The starting design was an antibody Fv set against thioredoxin 1, a small redox protein, with loops from both chains gathered around the target's active-site region.

Target: MSVAAAVTDATFKQEVLESSIPVLVDFWAPWCGPCRMVAPVVDEIAQQYSDQVKVVKVNTDENPSVASQYGIRSIPTLMIFKDGQRVDTVVGAVPKTTLANTLDKHL

Starting design: VH: QVQLQESGPGLVKPSQTLSLTCSFSGFSLSTKDMGVGWIRQPSGKGLEWLAHIYYNDDKDYNPSLKSRLTISKDTSKNQVSLKITSVTAADTAVYFCARGKRYINILFSWGQGTLVTVSS VL: DIQMTQSTSSLSASVGDRVTITCRASQSLVGMLNWYQQKPGKAVKLLIYWANQLQSGVPSRFSGSGSGTDYTLTISSLQQEDFATYFCQQGLLLPLTFGQGTKLEIK

Structure prediction before any mutation:
């Protein structure tokens, strides 16, 4: 089971843009094989940063408006939001250390 | 059965605009996430991705060629068009269209290609 | 741009042989690697997507493997119709990029 909460077109503003801590957003789809490979890495990051970073998932198959708004062209794509602004983007299922180092830049 | 077929002018003079049409059957660009892309292959060389267009009219272009490329669709005719302006001999290639799906960047089904030669 | 390298441009083999074709990327693709077969004057054919998923209608003698930067296409028992050029393609980042191809010829 994923520990990351699902976020939709309707809830993205509240859950991501209005968050008081940085948010890591995982853009994915159920039919995406590589997306399933990144899910354990995202879950490890969610546990490691539980007090510092909110981790959420957006299913792009069900939520095209948010995906279009942020220019998603391939999945998986991970984005970091801070103070209502996108501050970083990582495309693809990268190693945990790469994702952790990217997050550390914004804490 | 998915089928795609490219059509083009065969021969184009330098500095003119190259126009290509992809006619397809077995799928529709009205279907969510469906897309069509263009790929070219100069003689004896590798494949070069050019552009994609999707069901919702989103477009992606190869940055190296973006200023010269225009992709468009006619969903009701099952056609996608590509224009390349200001052609040179470097644009001589076999041009392929292919069916894709948004976000996953896989070229599921291809046409057999059409040769375009740029020559005076 | 992600560079794709197929170090072998031409490979000779006989019907019944086991053939392996390699592909290397300039950065990790996290499994977002596709394989295609090209014969002159014919539509290019998708064989393998996401490194190891066999496309519908493709014979089971074709298989793919690899991760990170290194990927392989294997033909377990070469058939007459398998003599063609094989390309790898990364689907991680735009622009989409291809290897230069490996031509498989009759010995």
């Amino acid at each position: 089971m994923s520990v990351a909460a699902a976020v939709t077109d309707a809830t993205f503003k509240q859950e991501v843009l209005e968050s008081s801590i940085p948010v890591l957003v995982d853009f994915w789809a159920p039919w995406c094989g590589p997306c399933r490979m990144v899910a354990p890495v995202v879950d490890e990051i969610a546990q490691q940063y539980s007090d510092q970073v909110k981790v959420v998932k957006v299913n792009t198959d069900e939520n095209p408006s948010v995906a279009s708004q942020y220019g998603i062209r391939s999945i998986p794509t991970l984005m970091i939001f801070k103070d209502g602004q996108r501050v970083d983007t990582v495309v693809g299922a990268v190693p945990k250390t790469t994702l952790a180092n990217t997050l550390d830049k914004h804490l | 059965q998915v089928q795609l077929q490219e059509s083009g002018p065969g021969l184009v003079k330098p500095s003119q605009t190259l126009s290509l049409t992809c006619s397809f059957s077995g799928f529709s660009l009205s279907t969510k996430d469906m897309g069509v892309g263009w790929i070219r292959q100069p003689s004896g060389k590798g494949l070069e991705w050019l552009a994609h267009i999707y069901y919702n009219d989103d477009k992606d272009y190869n940055p190296s060629l973006k200023s010269r490329l225009t992709i468009s669709k006619d969903t009701s005719k099952n056609q996608v068009s590509l224009k390349i302006t200001s052609v040179t001999a470097a644009d001589t290639a076999v041009y392929f269209c292919a069916r894709g799906k948004r976000y996953i960047n896989i070229l599921f089904s291809w046409g057999q290609g059409t040769l375009v030669t740029v020559s005076s | 741009d992600i560079q794709m390298t197929q170090s072998t441009s031409s490979l000779s083999a006989s019907v019944g042989d086991r053939v392996t074709i390699t592909c290397r990327a300039s950065q990790s693709l996290v499994g977002m690697l596709n394989w295609y077969q090209q014969k002159p004057g014919k539509a290019v054919k998708l064989l393998i997507y996401w490194a190891n998923q066999l496309q519908s209608g493709v014979p089971s003698r074709f298989s793919g493997s690899g991760s990170g930067t290194d990927y392989t296409l294997t033909i377990s028992s070469l058939q007459q119709e398998d003599f063609a050029t094989y390309f790898c393609q990364q689907g991680l980042l735009l622009p989409l990029t291809f290897g230069q191809g490996t031509k498989l010829e009759i010995k």

Numbering ran sequentially along each chain, following no antibody scheme. Binder residues are marked heavy or light, and unmarked residues belong to the target. All structures and binding outcomes here were predicted by computer, not measured.

Heavy Y103 lay against T60, I72, R73 and I75, while heavy K101 and heavy I104 met W31. Heavy K32 held D61, and heavy D60 formed a salt bridge with R73. Light W50 covered C32, G33 and P34, light V30 rested on G92 and A93, and light L92 to L94 reached R73, S74 and V91.

The first mutant, heavy Y103R, replaced a CDR-H3 tyrosine that, besides its packing, made a backbone-to-backbone hydrogen bond with I75. Introduced into this binder, it was a large setback for predicted binding. No reliable pose emerged, and the start remained the running best. A flexible, charged arginine probably made a poor substitute for a ring lying beside two isoleucines and the positive R73.

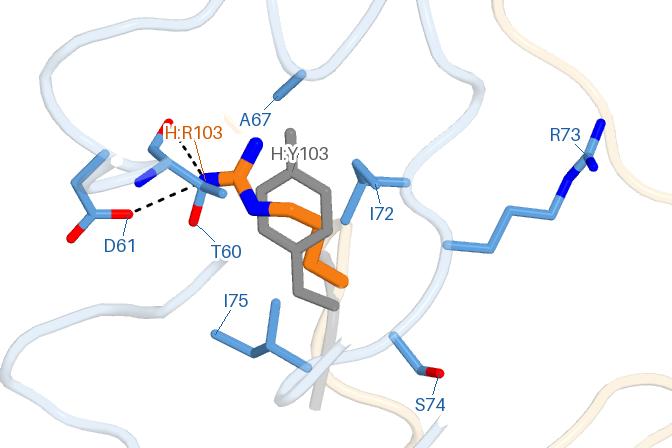
Heavy Y103R is shown with T60, I72, R73 and I75, the old side chain gray, the new one orange and target residues blue. Each close-up shows one of several predicted models, with close polar atoms joined by dashes; the text goes by what most predictions agree on, which may be fewer bonds.

Light M32Q changed a CDR-L1 methionine that only grazed P34 and I75. This variant was predicted to associate more readily than the running best, and it was carried forward. The glutamine settled against P34. Similar in length to methionine but polar at the tip, it may have better suited a partly exposed site.

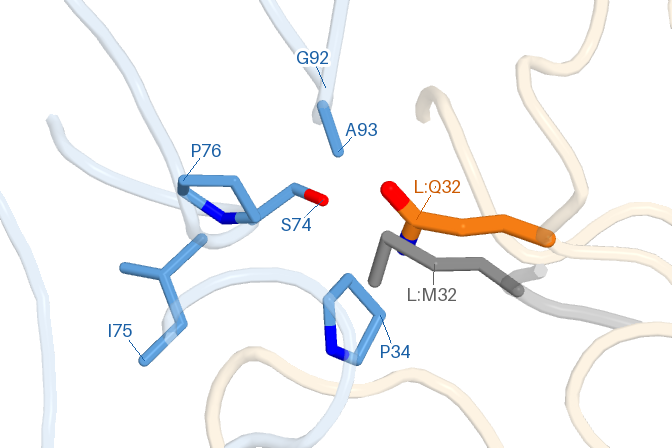
Light M32Q is shown with P34, I75 and P76.

Heavy Y103G removed the ring, whose contacts now also included W31 and S74. Against the running best, the variant lost heavily on predicted affinity. It could not be placed with confidence. Glycine can still form backbone hydrogen bonds, so the likely costs were lost packing and a floppier loop.

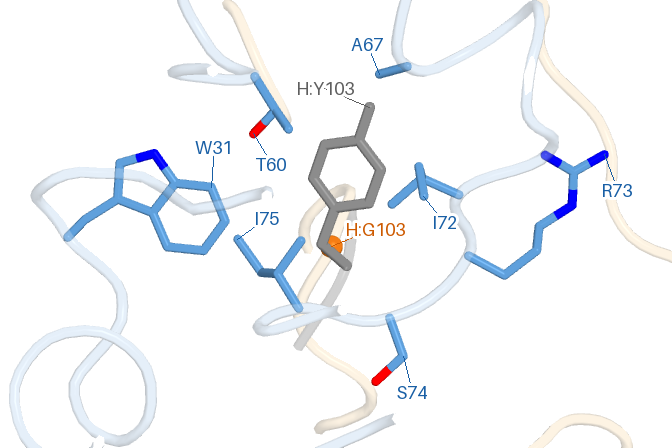
Heavy Y103G, laid onto the earlier design's pose, is shown with W31, I72, R73 and I75.

The next mutant paired heavy N105S with light L94D. The asparagine had brushed R73 and S74, and the leucine had leaned on R73. With both replacements, the complex was expected to be far less stable. No dependable arrangement was found, although an aspartate near arginine might look attractive on paper. This mutant alone could not show which change was responsible.

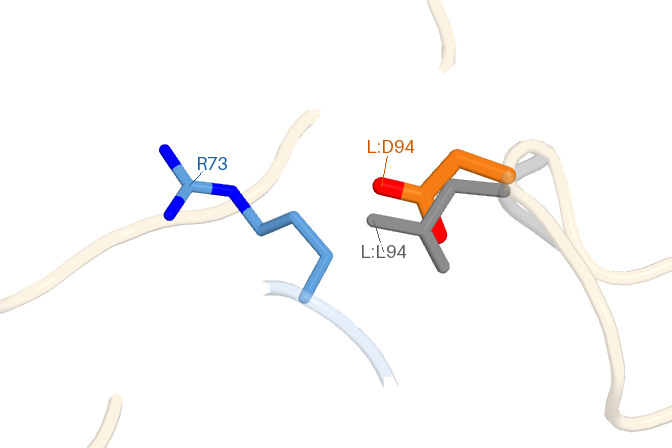
Light L94D, laid onto the earlier design's pose, is shown with R73.

Light L92Y altered a CDR-L3 leucine that touched V91 and made a backbone hydrogen bond to S74. The replacement was a severe setback for modelled binding, leaving the pose uncertain. The larger, rigid ring may not have fitted beside V91 without displacing that backbone.

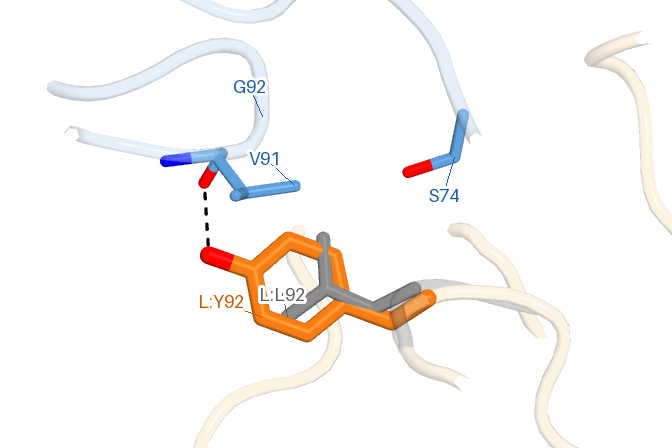
Light L92Y is shown with S74, V91 and G92.

Light L92F and light L93Q together replaced both leucines lying on V91. The variant was predicted to associate far less readily than the running best, and it gave no trustworthy pose. That agreed with a poor fit for rings at light 92, although the polar glutamine could also have weakened the hydrophobic contact.

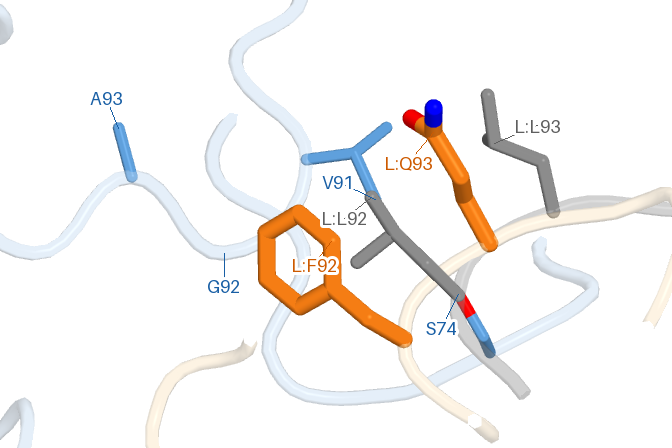
Light L92F and light L93Q are shown with S74, V91, G92 and A93.

Heavy G100S added a small side chain at a CDR-H3 position with no consistent target contact. Against the running best, it roughly tied on computed affinity and was not kept. The serine made no lasting contact either, suggesting that the loop had room for it but nothing to gain.

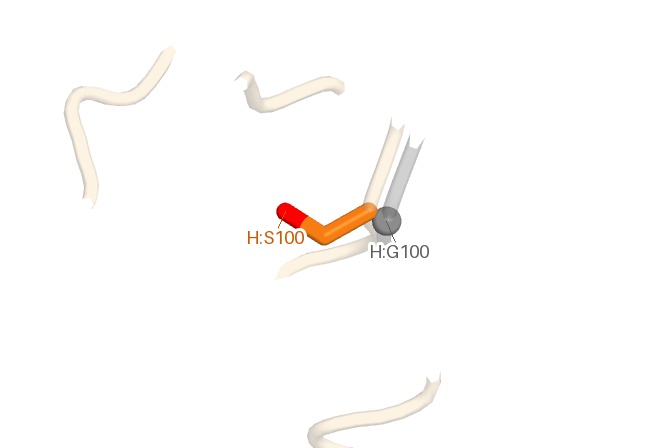
Heavy G100S is shown, with no target residue near enough to draw.

Heavy Y103E came with light Q32N, exchanging the tyrosine that lay between W31 and I75 and shortening the glutamine on P34. With these changes, the complex was expected to be much less stable. Its geometry was unresolved. Earlier losses of the ring suggested that glutamate could account for this, so little was learned about the asparagine.

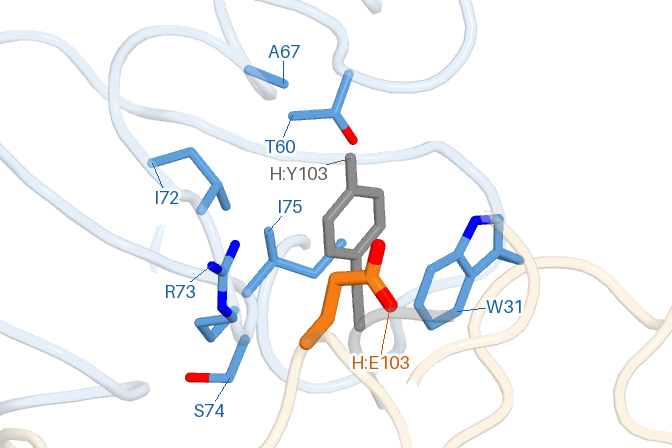
Heavy Y103E is shown with W31, T60, I72, R73 and I75.

Heavy D33L and heavy N56D followed. The CDR-H1 aspartate had sat near the likewise negative D61, while the CDR-H2 asparagine had no regular partner on the target. Introduced together, they improved predicted binding, and both joined the running best. Heavy L33 packed against W31. Heavy D56 still lacked a steady contact, but nearby heavy D58 gained a salt bridge to R73, as heavy Y103 lost its packing on that arginine. Trading charge repulsion for a hydrophobic contact was a plausible explanation, though neither replacement was tested alone.

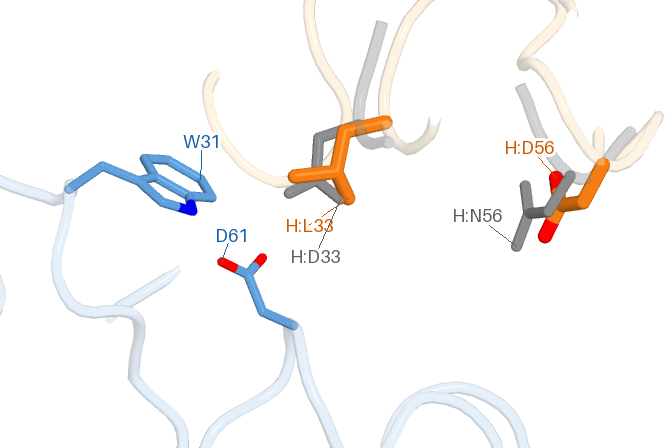
Heavy D33L and heavy N56D are shown with W31 and D61.

Heavy R102K and heavy I104S changed the residues flanking the tyrosine. The arginine had been close to the positive R73, and the isoleucine had touched W31. This variant was predicted to associate more readily than the running best, and both replacements were kept. The lysine remained near R73 and the serine still met W31, while heavy Y103 picked up packing on R73 and S74. Smaller neighbours may have let the ring seat more fully, but the credit belonged to the pair.

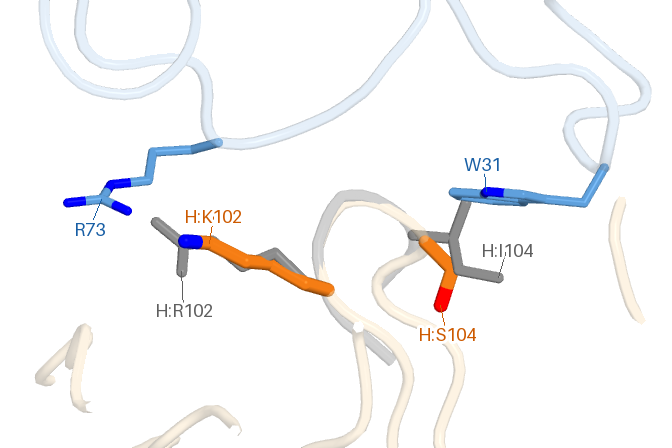
Heavy R102K and heavy I104S are shown with W31 and R73.

Heavy K32I was combined with light L92F. The lysine had lain on D61 and hydrogen-bonded to its backbone, while the leucine had engaged S74 and V91. Against the running best, the variant lost badly on predicted affinity, with no convincing placement. Isoleucine's side chain cannot donate a hydrogen bond, and light 92 again carried a ring, so either could have contributed.

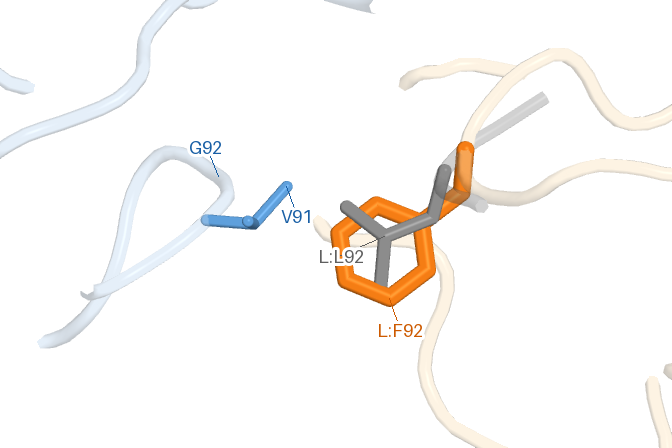
Light L92F is shown with V91 and G92.

Heavy Y103G returned alongside light W50L, replacing the tyrosine along I72 to I75 and the CDR-L2 tryptophan over C32, G33 and P34. The resulting complex was expected to be far less stable, and no clear pose was obtained. Since the glycine had already been very damaging in an earlier design, the tryptophan's own importance stayed unknown.

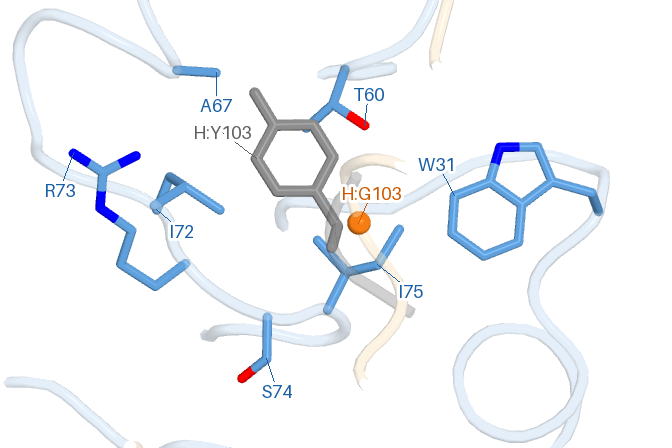
Heavy Y103G, laid onto the earlier design's pose, is shown with W31, T60, I72 and I75.

Heavy K101G with heavy Y103F removed a lysine side chain from W31 and took the hydroxyl off the tyrosine beside T60 and I72. The pair was a major setback for computed binding. Its contacts could not be assigned reliably. Keeping a ring was not enough here: the missing hydroxyl, lost lysine packing or added loop flexibility might each have mattered.

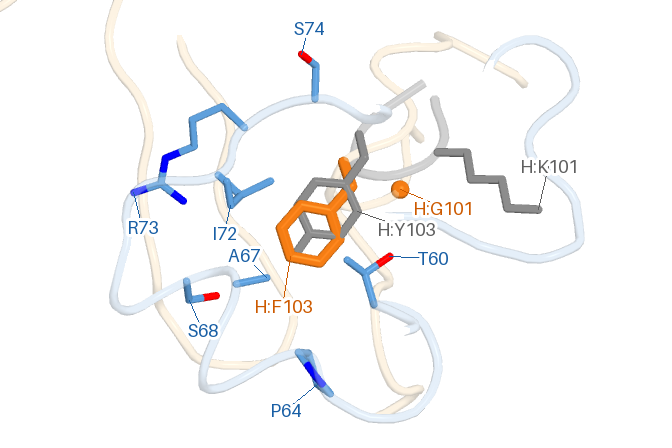
Heavy Y103F and heavy K101G are shown with T60, A67, I72 and R73.

Heavy S104Q lengthened the serine resting on W31. The variant was predicted to associate much less readily than the running best. Glutamine still touched W31, but heavy L33 and heavy K101 both lost their hold on it, and heavy Y103 came away from S74. Since isoleucine and serine had both been accommodated, glutamine's longer reach probably crowded out its neighbours.

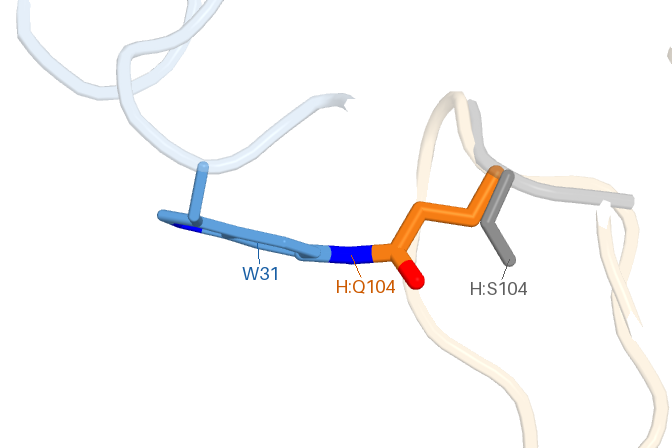
Heavy S104Q is shown with W31.

Heavy N105S, now alone, shortened the asparagine that skimmed R73 and S74. Against the running best, it lost by a wide margin on modelled affinity. The serine had no persistent target contact, and the surroundings of R73 shifted: heavy D60 stopped packing on it, heavy K102 was no longer close, and heavy K59 gained a backbone hydrogen bond to it. These mixed changes did not explain so large a loss. Perhaps the asparagine helped to shape CDR-H3.

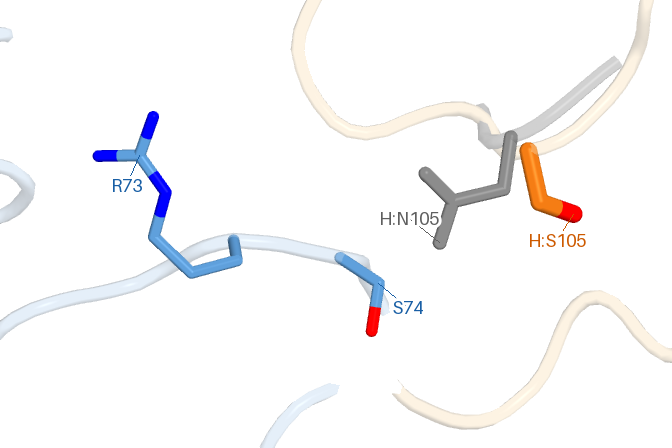
Heavy N105S is shown with R73 and S74.

Heavy K101Y and heavy K102Y replaced the lysines on W31 and near R73, respectively. With both tyrosines, the complex was expected to be far less stable, and the binder found no well-defined position. Any relief of charge repulsion was apparently outweighed, possibly by two bulky rings distorting the loop.

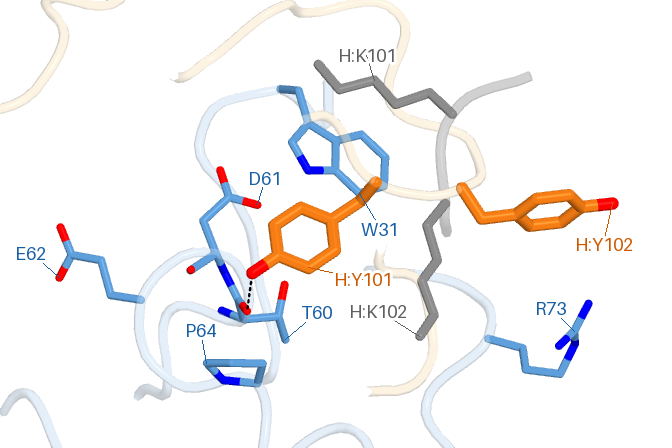
Heavy K101Y and heavy K102Y are shown with W31, D61, E62 and R73.

The best design overall carried light M32Q and heavy D33L, N56D, R102K and I104S. Its predicted binding was far better than that of the start, and its interface was modelled with confidence.

Final design: VH: QVQLQESGPGLVKPSQTLSLTCSFSGFSLSTKLMGVGWIRQPSGKGLEWLAHIYYDDDKDYNPSLKSRLTISKDTSKNQVSLKITSVTAADTAVYFCARGKKYSNILFSWGQGTLVTVSS VL: DIQMTQSTSSLSASVGDRVTITCRASQSLVGQLNWYQQKPGKAVKLLIYWANQLQSGVPSRFSGSGSGTDYTLTISSLQQEDFATYFCQQGLLLPLTFGQGTKLEIK

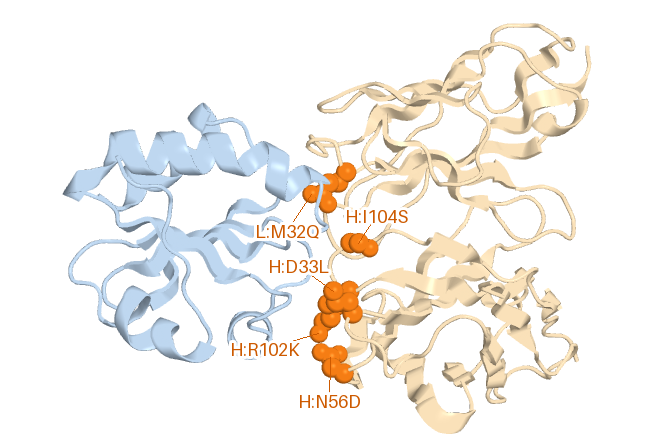
The whole final complex is shown with the target pale blue, the binder pale orange and side chains differing from the start as orange spheres.

Against this target, the predictions favored a tyrosine at heavy 103, packed among W31, T60 and I72 to I75, with its backbone bonded to I75. Around W31, they favored hydrophobic leucine at heavy 33, lysine at heavy 101 and a compact residue at heavy 104, although much of that evidence came from paired replacements. R73 was met by aspartates at heavy 58 and 60, with asparagine best retained at heavy 105, and D61 by lysine at heavy 32. On the light chain, the preferred design placed glutamine 32 and tryptophan 50 over P34, and leucines 92 and 93 on V91.

The predictions argued against charge or glycine at heavy 103, aromatic rings at light 92, a long glutamine at heavy 104, serine at heavy 105, and paired tyrosines at heavy 101 and 102. They favored keeping the central tyrosine and adjusting size and polarity around it.